User: These are the two chains, a target enzyme and a 64-residue minibinder designed against it.
Target, acyl-CoA thioesterase from Halobaculum: MTFETTVQPRYRDLDPMGHVNNAVYATYLEHARTAFFREAVGRDLADANVALASLSIEFRRSIDRLGEVTVELAVVDLGTTSATLSYDLRLDGETAATAESVQVALDDEGAPTPIPADVREAFERHPE
Starting binder: DERVRFRIRVRFYSGGGYRMEEYPEVEPEDERDLLELMEEALEEVQLVFEENDYDSARVEIFPV

Predicted structure:
Amino acid sequence: MTFETTVQPRYRDLDPMGHVNNAVYATYLEHARTAFFREAVGRDLADANVALASLSIEFRRSIDRLGEVTVELAVVDLGTTSATLSYDLRLDGETAATAESVQVALDDEGAPTPIPADVREAFERHPE
Amino acid sequence: DERVRFRIRVRFYSGGGYRMEEYPEVEPEDERDLLELMEEALEEVQLVFEENDYDSARVEIFPV
Repeated sequence: MTFETTVQPRYRDLDPMGHVNNAVYATYLEHARTAFFREAVGRDLADANVALASLSIEFRRSIDRLGEVTVELAVVDLGTTSATLSYDLRLDGETAATAESVQVALDDEGAPTPIPADVREAFERHPE
Repeated sequence: DERVRFRIRVRFYSGGGYRMEEYPEVEPEDERDLLELMEEALEEVQLVFEENDYDSARVEIFPV
């Protein structure tokens, strides 16, 4: 079951050409991750010790107006210490971009550590 | 206190093929510095994508 949330682009997100600046797409993905973690796990992602290991974004068309963007998120791979998430960003039901991110759970020394059991169980309920 | 190096790789897709560009490795001092470098790369790719007839463009940012 995938997760969906919405993001509302702001005027300040637009470049001089009237398009959403690609730089803010990472922020939209972060919003989706935060919302997903709270909904699926019941905890704030800000309180989790996690690092972004990689990010891939594929742009298909610019978001060229202010309107509600839907972000569909799914857990597409779970390792011992890492989770891979996929994202589909849509405007008016049409994909503007897709993305993939890898996150690694960290211990207090900043080393990879196994994903907590409650988080792993929650993530297993949201495959693509 | 070893800083992590990252690589940025871009692929521009057109007509079933692609053109790939790799950017020099970066060694950000902290997370804020990493975020700024990511934002600059994403803006540059957007300009190329918007000025050309590519079907899509993929930006990958990963540690090396």
Where does the binder sit, and how far can the effects be trusted?

Advisor: The binder uses two elements, helix 1 and strand 3. On the helix, M38 and L42 supply greasy contacts to target L55, I57, F59 and the N22-A23 loop, while E43, Q46 and E50 make polar contacts to target N21, N22, V20 and H19. F49 rests against target R60. Strand 3 runs beside the target strand around L55 to F59: binder A57, V59 and I61 hydrogen-bond through their backbones to target F59, I57 and L55, and binder R58 pairs its charge with target E58. All of this, poses and rankings alike, is what a structure prediction model expects, not a measurement, and real binding may differ.

User: Start with Y13D+A57F+I61Q. Y13 is on strand 1, and the other two are on strand 3. What happens?

Advisor: Y13D+A57F+I61Q ranks far worse, so the starting design stays the incumbent. Before the change, Y13 only grazes target E58, while A57 and I61 hold backbone hydrogen bonds to target F59 and L55. Afterwards the model gives no reliable placement for any of the three. One likely factor is Q61, which puts a polar side chain beside greasy L55, but the three mutations can't be separated here.

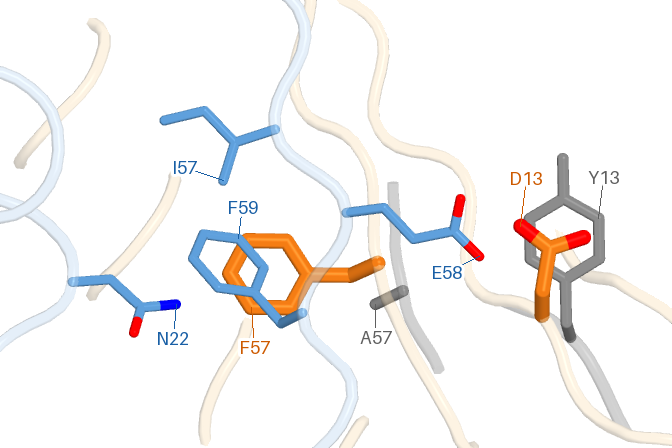
Y13D and A57F laid onto the starting pose, with the old side chains gray, the new ones orange and target residues N22, I57, E58 and F59 blue. Each close-up shows one of several predicted models, with close polar atoms joined by dashes; the text goes by what most predictions agree on, which may be fewer bonds.

User: Now V59M alone, in the middle of strand 3.

Advisor: V59M makes practically no difference by the score, and the incumbent is kept. The backbone hydrogen bond to target I57 survives, as it can with either side chain. Around it, binder V45 and A57 gain contact with target F59, while Q46, E50 and S56 each lose a hydrogen bond, to V20, H19 and E58 of the target. A plausible reading is that swapping one greasy side chain for another matters little here.

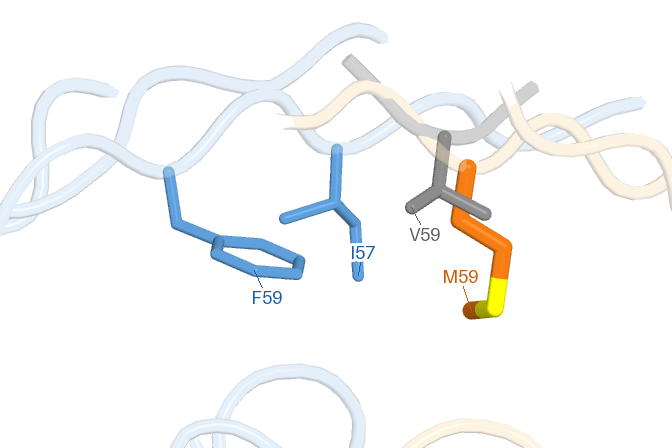
V59M beside target residues I57 and F59.

User: What about L42H+E50K+E60W, two helix positions and one on strand 3?

Advisor: The calculation strongly disfavors L42H+E50K+E60W, and the starting design remains the incumbent. L42 had been touching target N22, A23, I57 and F59; E50 had a hydrogen bond to H19, though it sat near the like-charged D15; E60 lay against S56. None of the new side chains gets a dependable position. H42 is the likeliest problem, since it brings a polar ring to a largely greasy patch, but no variant here tests it alone.

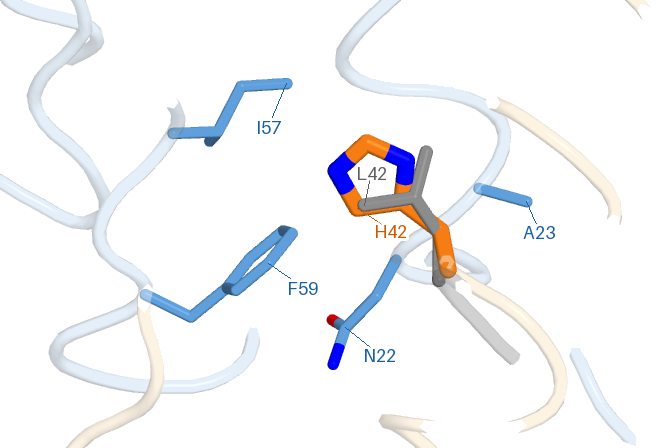
L42H beside target residues N22, A23, I57 and F59.

User: Next is F62I, near the end of strand 3.

Advisor: F62I comes out behind in the prediction, so the incumbent doesn't change. F62 makes only slight contact with target A53 and S54, and I62 has no lasting contact with the target at all. That small loss points the same way as the ranking, but it is thin evidence, and the contacts don't really explain the result.

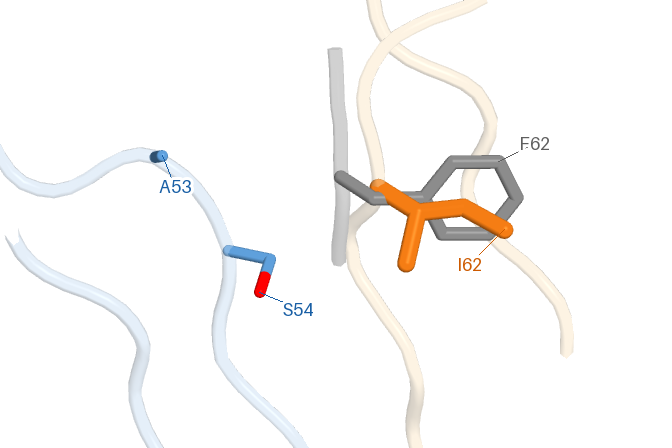
F62I beside target residues A53 and S54.

User: And A57G+I61V+P63R, all on strand 3?

Advisor: A57G+I61V+P63R is inferior by the score, and the incumbent stands. This is despite some apparent gains. G57 and V61 keep their backbone hydrogen bonds to target F59 and L55, and R63 adds a backbone hydrogen bond to A53, which P63 had only grazed. Binder E31 also forms a salt bridge with target R33. On the other side, Q46 loses its hydrogen bond to N22, and S56 loses contact with E58. Those losses may outweigh the gains, but the contacts don't settle it, nor do they show which mutation is responsible.

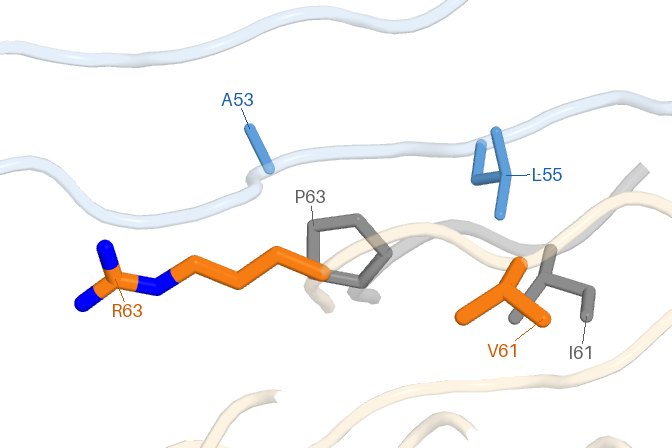
I61V and P63R beside target residues A53 and L55.

User: Take I61K by itself.

Advisor: I61K ranks far worse, and the starting design is still the incumbent. I61 has a backbone hydrogen bond to target L55; with K61 the model no longer offers a trustworthy pose. As this is a single mutation, the drop belongs to it. The probable reason is that a charged side chain is poorly suited to a place beside greasy L55.

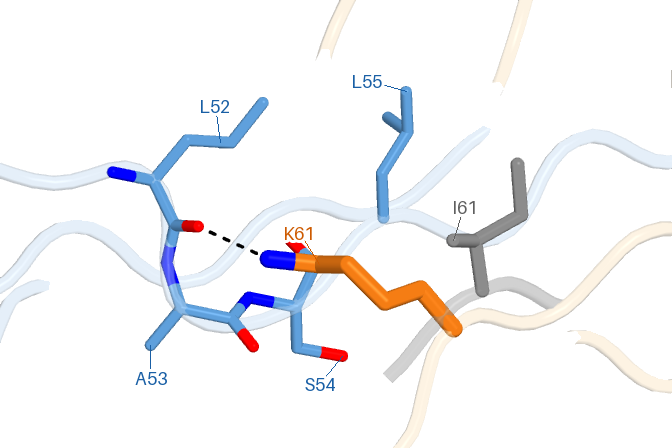
I61K beside target residues L52, A53, S54 and L55.

User: How about F49H+E50A+E60D, with two neighbors late in the helix and one strand position?

Advisor: The predicted effect of F49H+E50A+E60D is negative, so the incumbent is retained. H49 loses the contact F49 had with target R60. A50 gives up the hydrogen bond to H19, though it also removes a negative charge from near D15. D60 does better locally, swapping simple contact with S56 for a hydrogen bond. The lost contacts at 49 and 50 may account for the decline, but the mutations were made together and can't be ranked against each other.

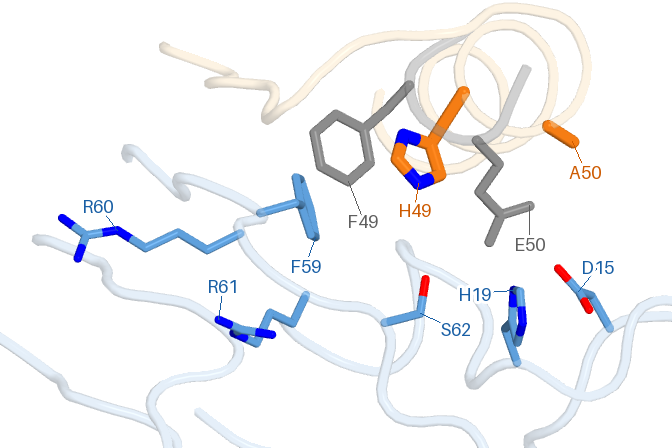
F49H and E50A beside target residues D15, H19, F59, R60, R61 and S62.

User: Then E39D+Q46K+F49M, three positions along the helix?

Advisor: E39D+Q46K+F49M is superior by the score and becomes the new incumbent. E39 had touched only target A23. The shorter D39 reaches V24 and A26 as well, and its side chain hydrogen-bonds to T27 and to the backbone of Y25, A26 and T27. M49 extends the old contact with R60 to F59 and R61, and its backbone hydrogen-bonds to R61. K46, by contrast, loses Q46's hydrogen bonds to V20 and N22 and keeps only contact with N22. The new polar contacts of D39 are a likely contributor, though no variant isolates them.

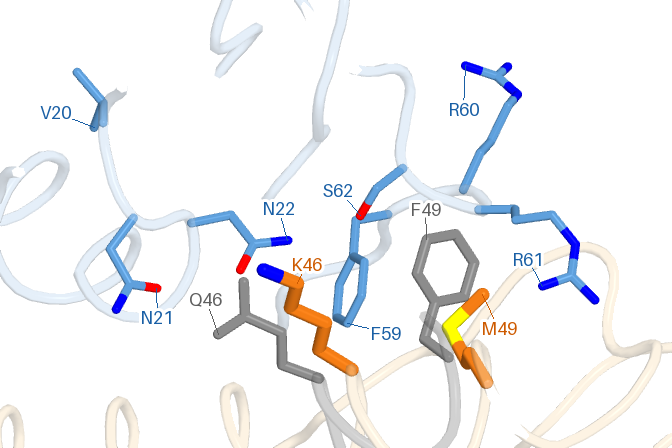
Q46K and F49M beside target residues V20, N21, N22, F59, R60, R61 and S62.

User: From that incumbent, try M38L+V59M+I61V.

Advisor: M38L+V59M+I61V leaves the score essentially level, and the incumbent is carried forward. M38 now touches target A26, L55 and I57, whereas L38 only skims A26 and L55. M59 and V61 preserve the backbone hydrogen bonds to I57 and L55, but V61 loses its side-chain contact with L55. All three changes replace one greasy side chain with another, which may be why so little shifts.

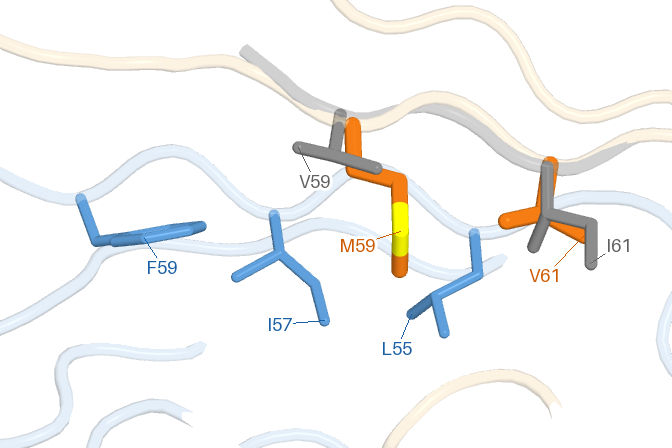
V59M and I61V beside target residues L55, I57 and F59.

User: A57 comes up again, this time as A57I alone.

Advisor: A57I ranks far worse, and the incumbent holds. The backbone hydrogen bond to target F59 is still there, and S56 even gains a hydrogen bond and contact with E58. The one listed loss is binder V45's contact with F59. That is little to set against so large a drop. Isoleucine is much bulkier than alanine, so crowding is a reasonable guess, but the contacts alone don't prove it.

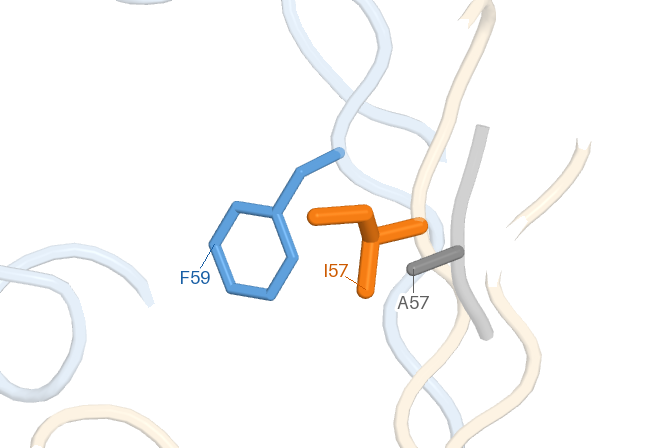
A57I beside target residue F59.

User: What does L42I do, in the middle of the helix?

Advisor: L42I is strongly favored by the calculation and becomes the new incumbent. In the previous incumbent, L42 touches only target F59; I42 keeps that and adds A23 and Y25. Next to it, binder E43 gains contact with N22 and a side-chain hydrogen bond to the backbone of A23, while K46 moves from N22 to F59. Leucine and isoleucine are equally greasy and equal in size, so the difference probably lies in shape: isoleucine branches closer to the backbone.

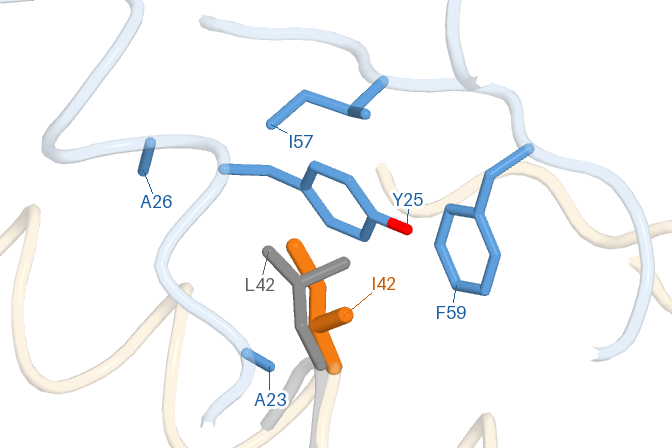
L42I beside target residues A23, Y25, A26, I57 and F59.

User: Now E31Y, at the start of the helix.

Advisor: E31Y comes out far behind in the prediction, so the incumbent keeps its place. E31 has a salt bridge with target R33 and contact with L52. Y31 still touches L52, adds E30 and makes a hydrogen bond to R33, but tyrosine carries no negative charge to pair with that arginine. Losing the charge pairing is the likely cost. Binder L35 also loses contact with A26, and E43 its hydrogen bond to the backbone of A23.

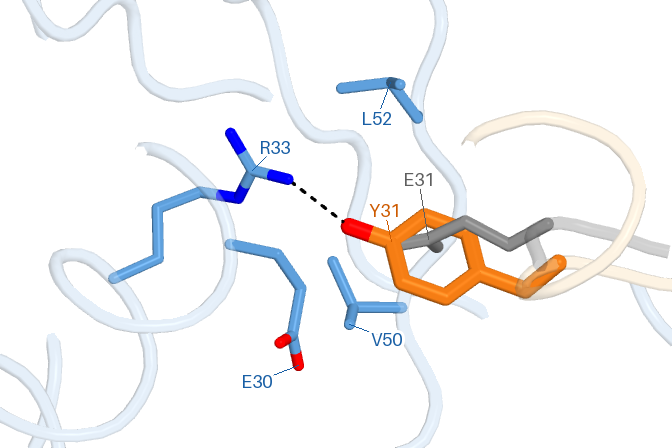
E31Y beside target residues E30, R33, V50 and L52.

User: And E31T+M49Q+V59I, which spans both ends of the helix and strand 3?

Advisor: E31T+M49Q+V59I has a strongly negative predicted effect, and the incumbent is unchanged. T31 makes no lasting contact, so the salt bridge to target R33 and the contact with L52 both go. Q49 only brushes F59 and R60 and loses R61. I59 looks sound, keeping its backbone hydrogen bond to I57 and adding side-chain contact there. Binder I42 and E43 also lose contacts around A23 and N22. The missing charge at 31 is a plausible part of the drop, but its share is unknown.

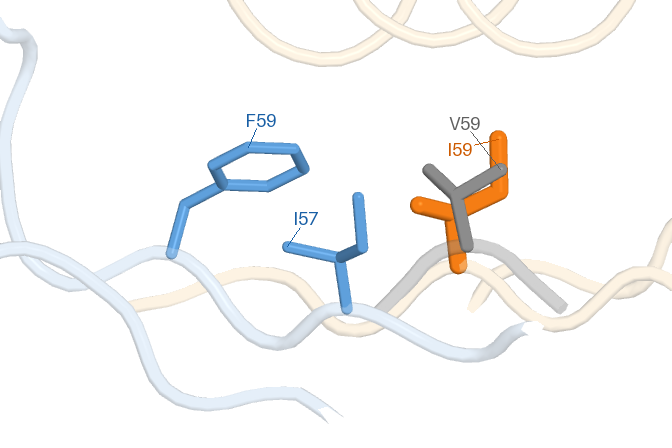
V59I beside target residues I57 and F59.

User: What of M49D+S56K+V59I?

Advisor: M49D+S56K+V59I is far inferior by the score, leaving the incumbent as it was. M49 had contacts with target F59, R60 and R61, S56 with R60, and V59 with F59 plus its backbone hydrogen bond to I57. The model places none of the replacements with any certainty. K56 would bring a positive charge toward the positive R60, a likely handicap, but the three mutations remain entangled.

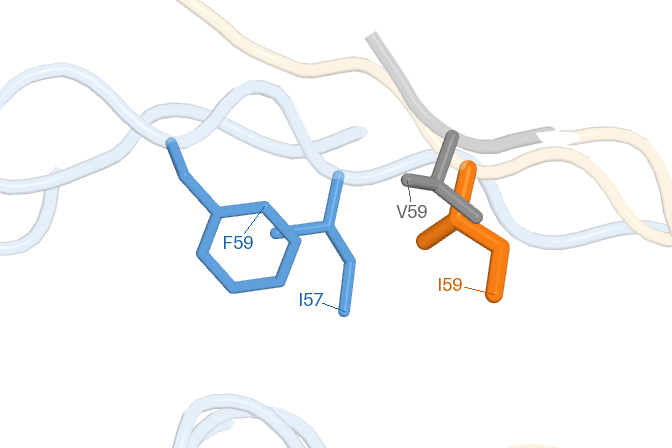
V59I, from the variant with M49D and S56K, beside target residues I57 and F59.

User: Next, F6W+I61V+F62E, one position on strand 1 and two on strand 3.

Advisor: F6W+I61V+F62E ranks better and becomes the new incumbent. W6 makes firm contact with target A53, where F6 only grazed L52 and A53. V61 keeps the backbone hydrogen bond to L55 and adds side-chain contact. E62 touches A53 and S54 as lightly as F62 did. Elsewhere, binder K46 gains a hydrogen bond to Y25. The larger aromatic surface of W6 may help, but the gain belongs to the set.

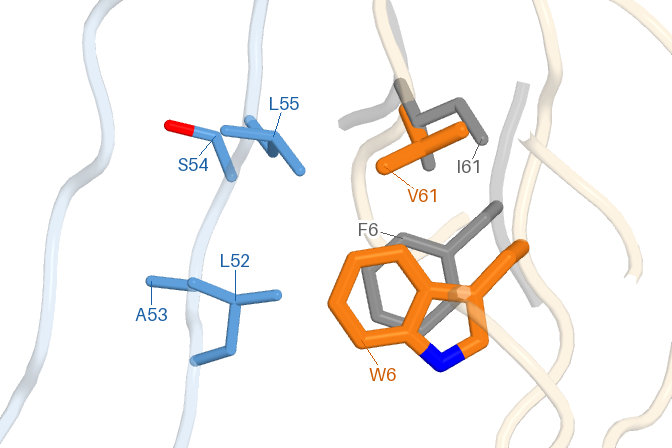
F6W and I61V beside target residues L52, A53, S54 and L55.

User: And R32I+E50D+E60D, from there?

Advisor: R32I+E50D+E60D scores about even with the incumbent, which is kept. I32 finds only a faint contact with target E30, where R32 had none. D50 sits more firmly against R61, and D60 trades contact with S56 for a hydrogen bond. Meanwhile binder R58 loses its salt bridge with E58 and hydrogen-bonds to S56 instead. Small gains and that loss may roughly cancel.

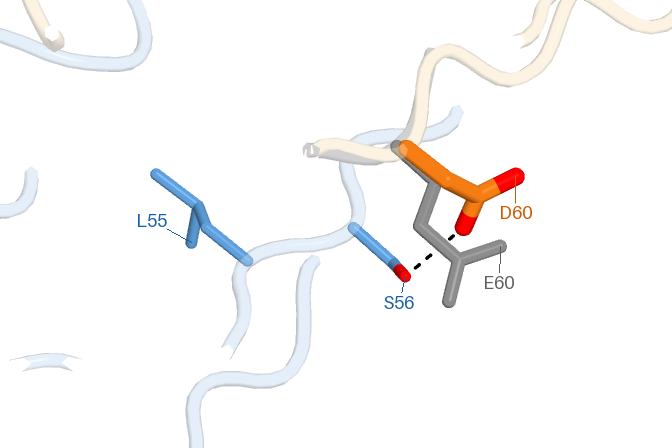
E60D beside target residues L55 and S56.

User: Which sequence does that leave on top?

Advisor: The best design is the incumbent from F6W+I61V+F62E, which also carries E39D+Q46K+F49M and L42I. It is predicted to be far better than the start.
Best binder: DERVRWRIRVRFYSGGGYRMEEYPEVEPEDERDLLELMDEAIEEVKLVMEENDYDSARVEVEPV

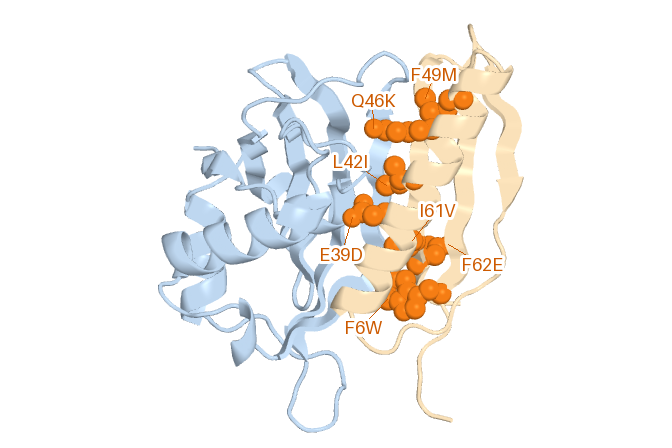
The whole final complex, with the target pale blue, the binder pale orange and the side chains that differ from the start shown as orange spheres.

User: So what does this target want from a binder?

Advisor: The predictions favor a greasy helix face with charged or polar residues placed around it. Position 42 is the clearest case: isoleucine against target A23, Y25 and F59 beats leucine, and histidine fares badly, though only in company. M38 covers A26, L55 and I57, and leucine there seems tolerable. At 49, methionine belongs to an improved set, while histidine, glutamine and aspartate all appear in losing ones, which hints at a greasy side chain near F59, R60 and R61.

Position 31 needs a negative charge for target R33, as tyrosine alone costs a lot and threonine does poorly in a set. Aspartate at 39 suits the Y25 to T27 stretch, though its benefit isn't isolated.

On strand 3, the backbone pairing with L55, I57 and F59 is worth preserving, but it doesn't guarantee a good score, as A57I shows. Position 57 favors small alanine: isoleucine alone is costly, and phenylalanine and even glycine sit in losing sets. Position 61 wants a greasy side chain beside L55. Lysine is strongly disfavored there, and valine is acceptable, with mixed results that depend on its partners. Position 59 takes valine or methionine about equally, while isoleucine is untested alone.

The edges are less certain. Tryptophan at 6 looks promising against A53. At 62, isoleucine alone is unfavorable, yet glutamate sits in a winning set, so no simple rule holds. Above all, the predictions advise against placing polar or charged side chains on the greasy patch, adding bulk at 57, or giving up the negative charge that faces R33.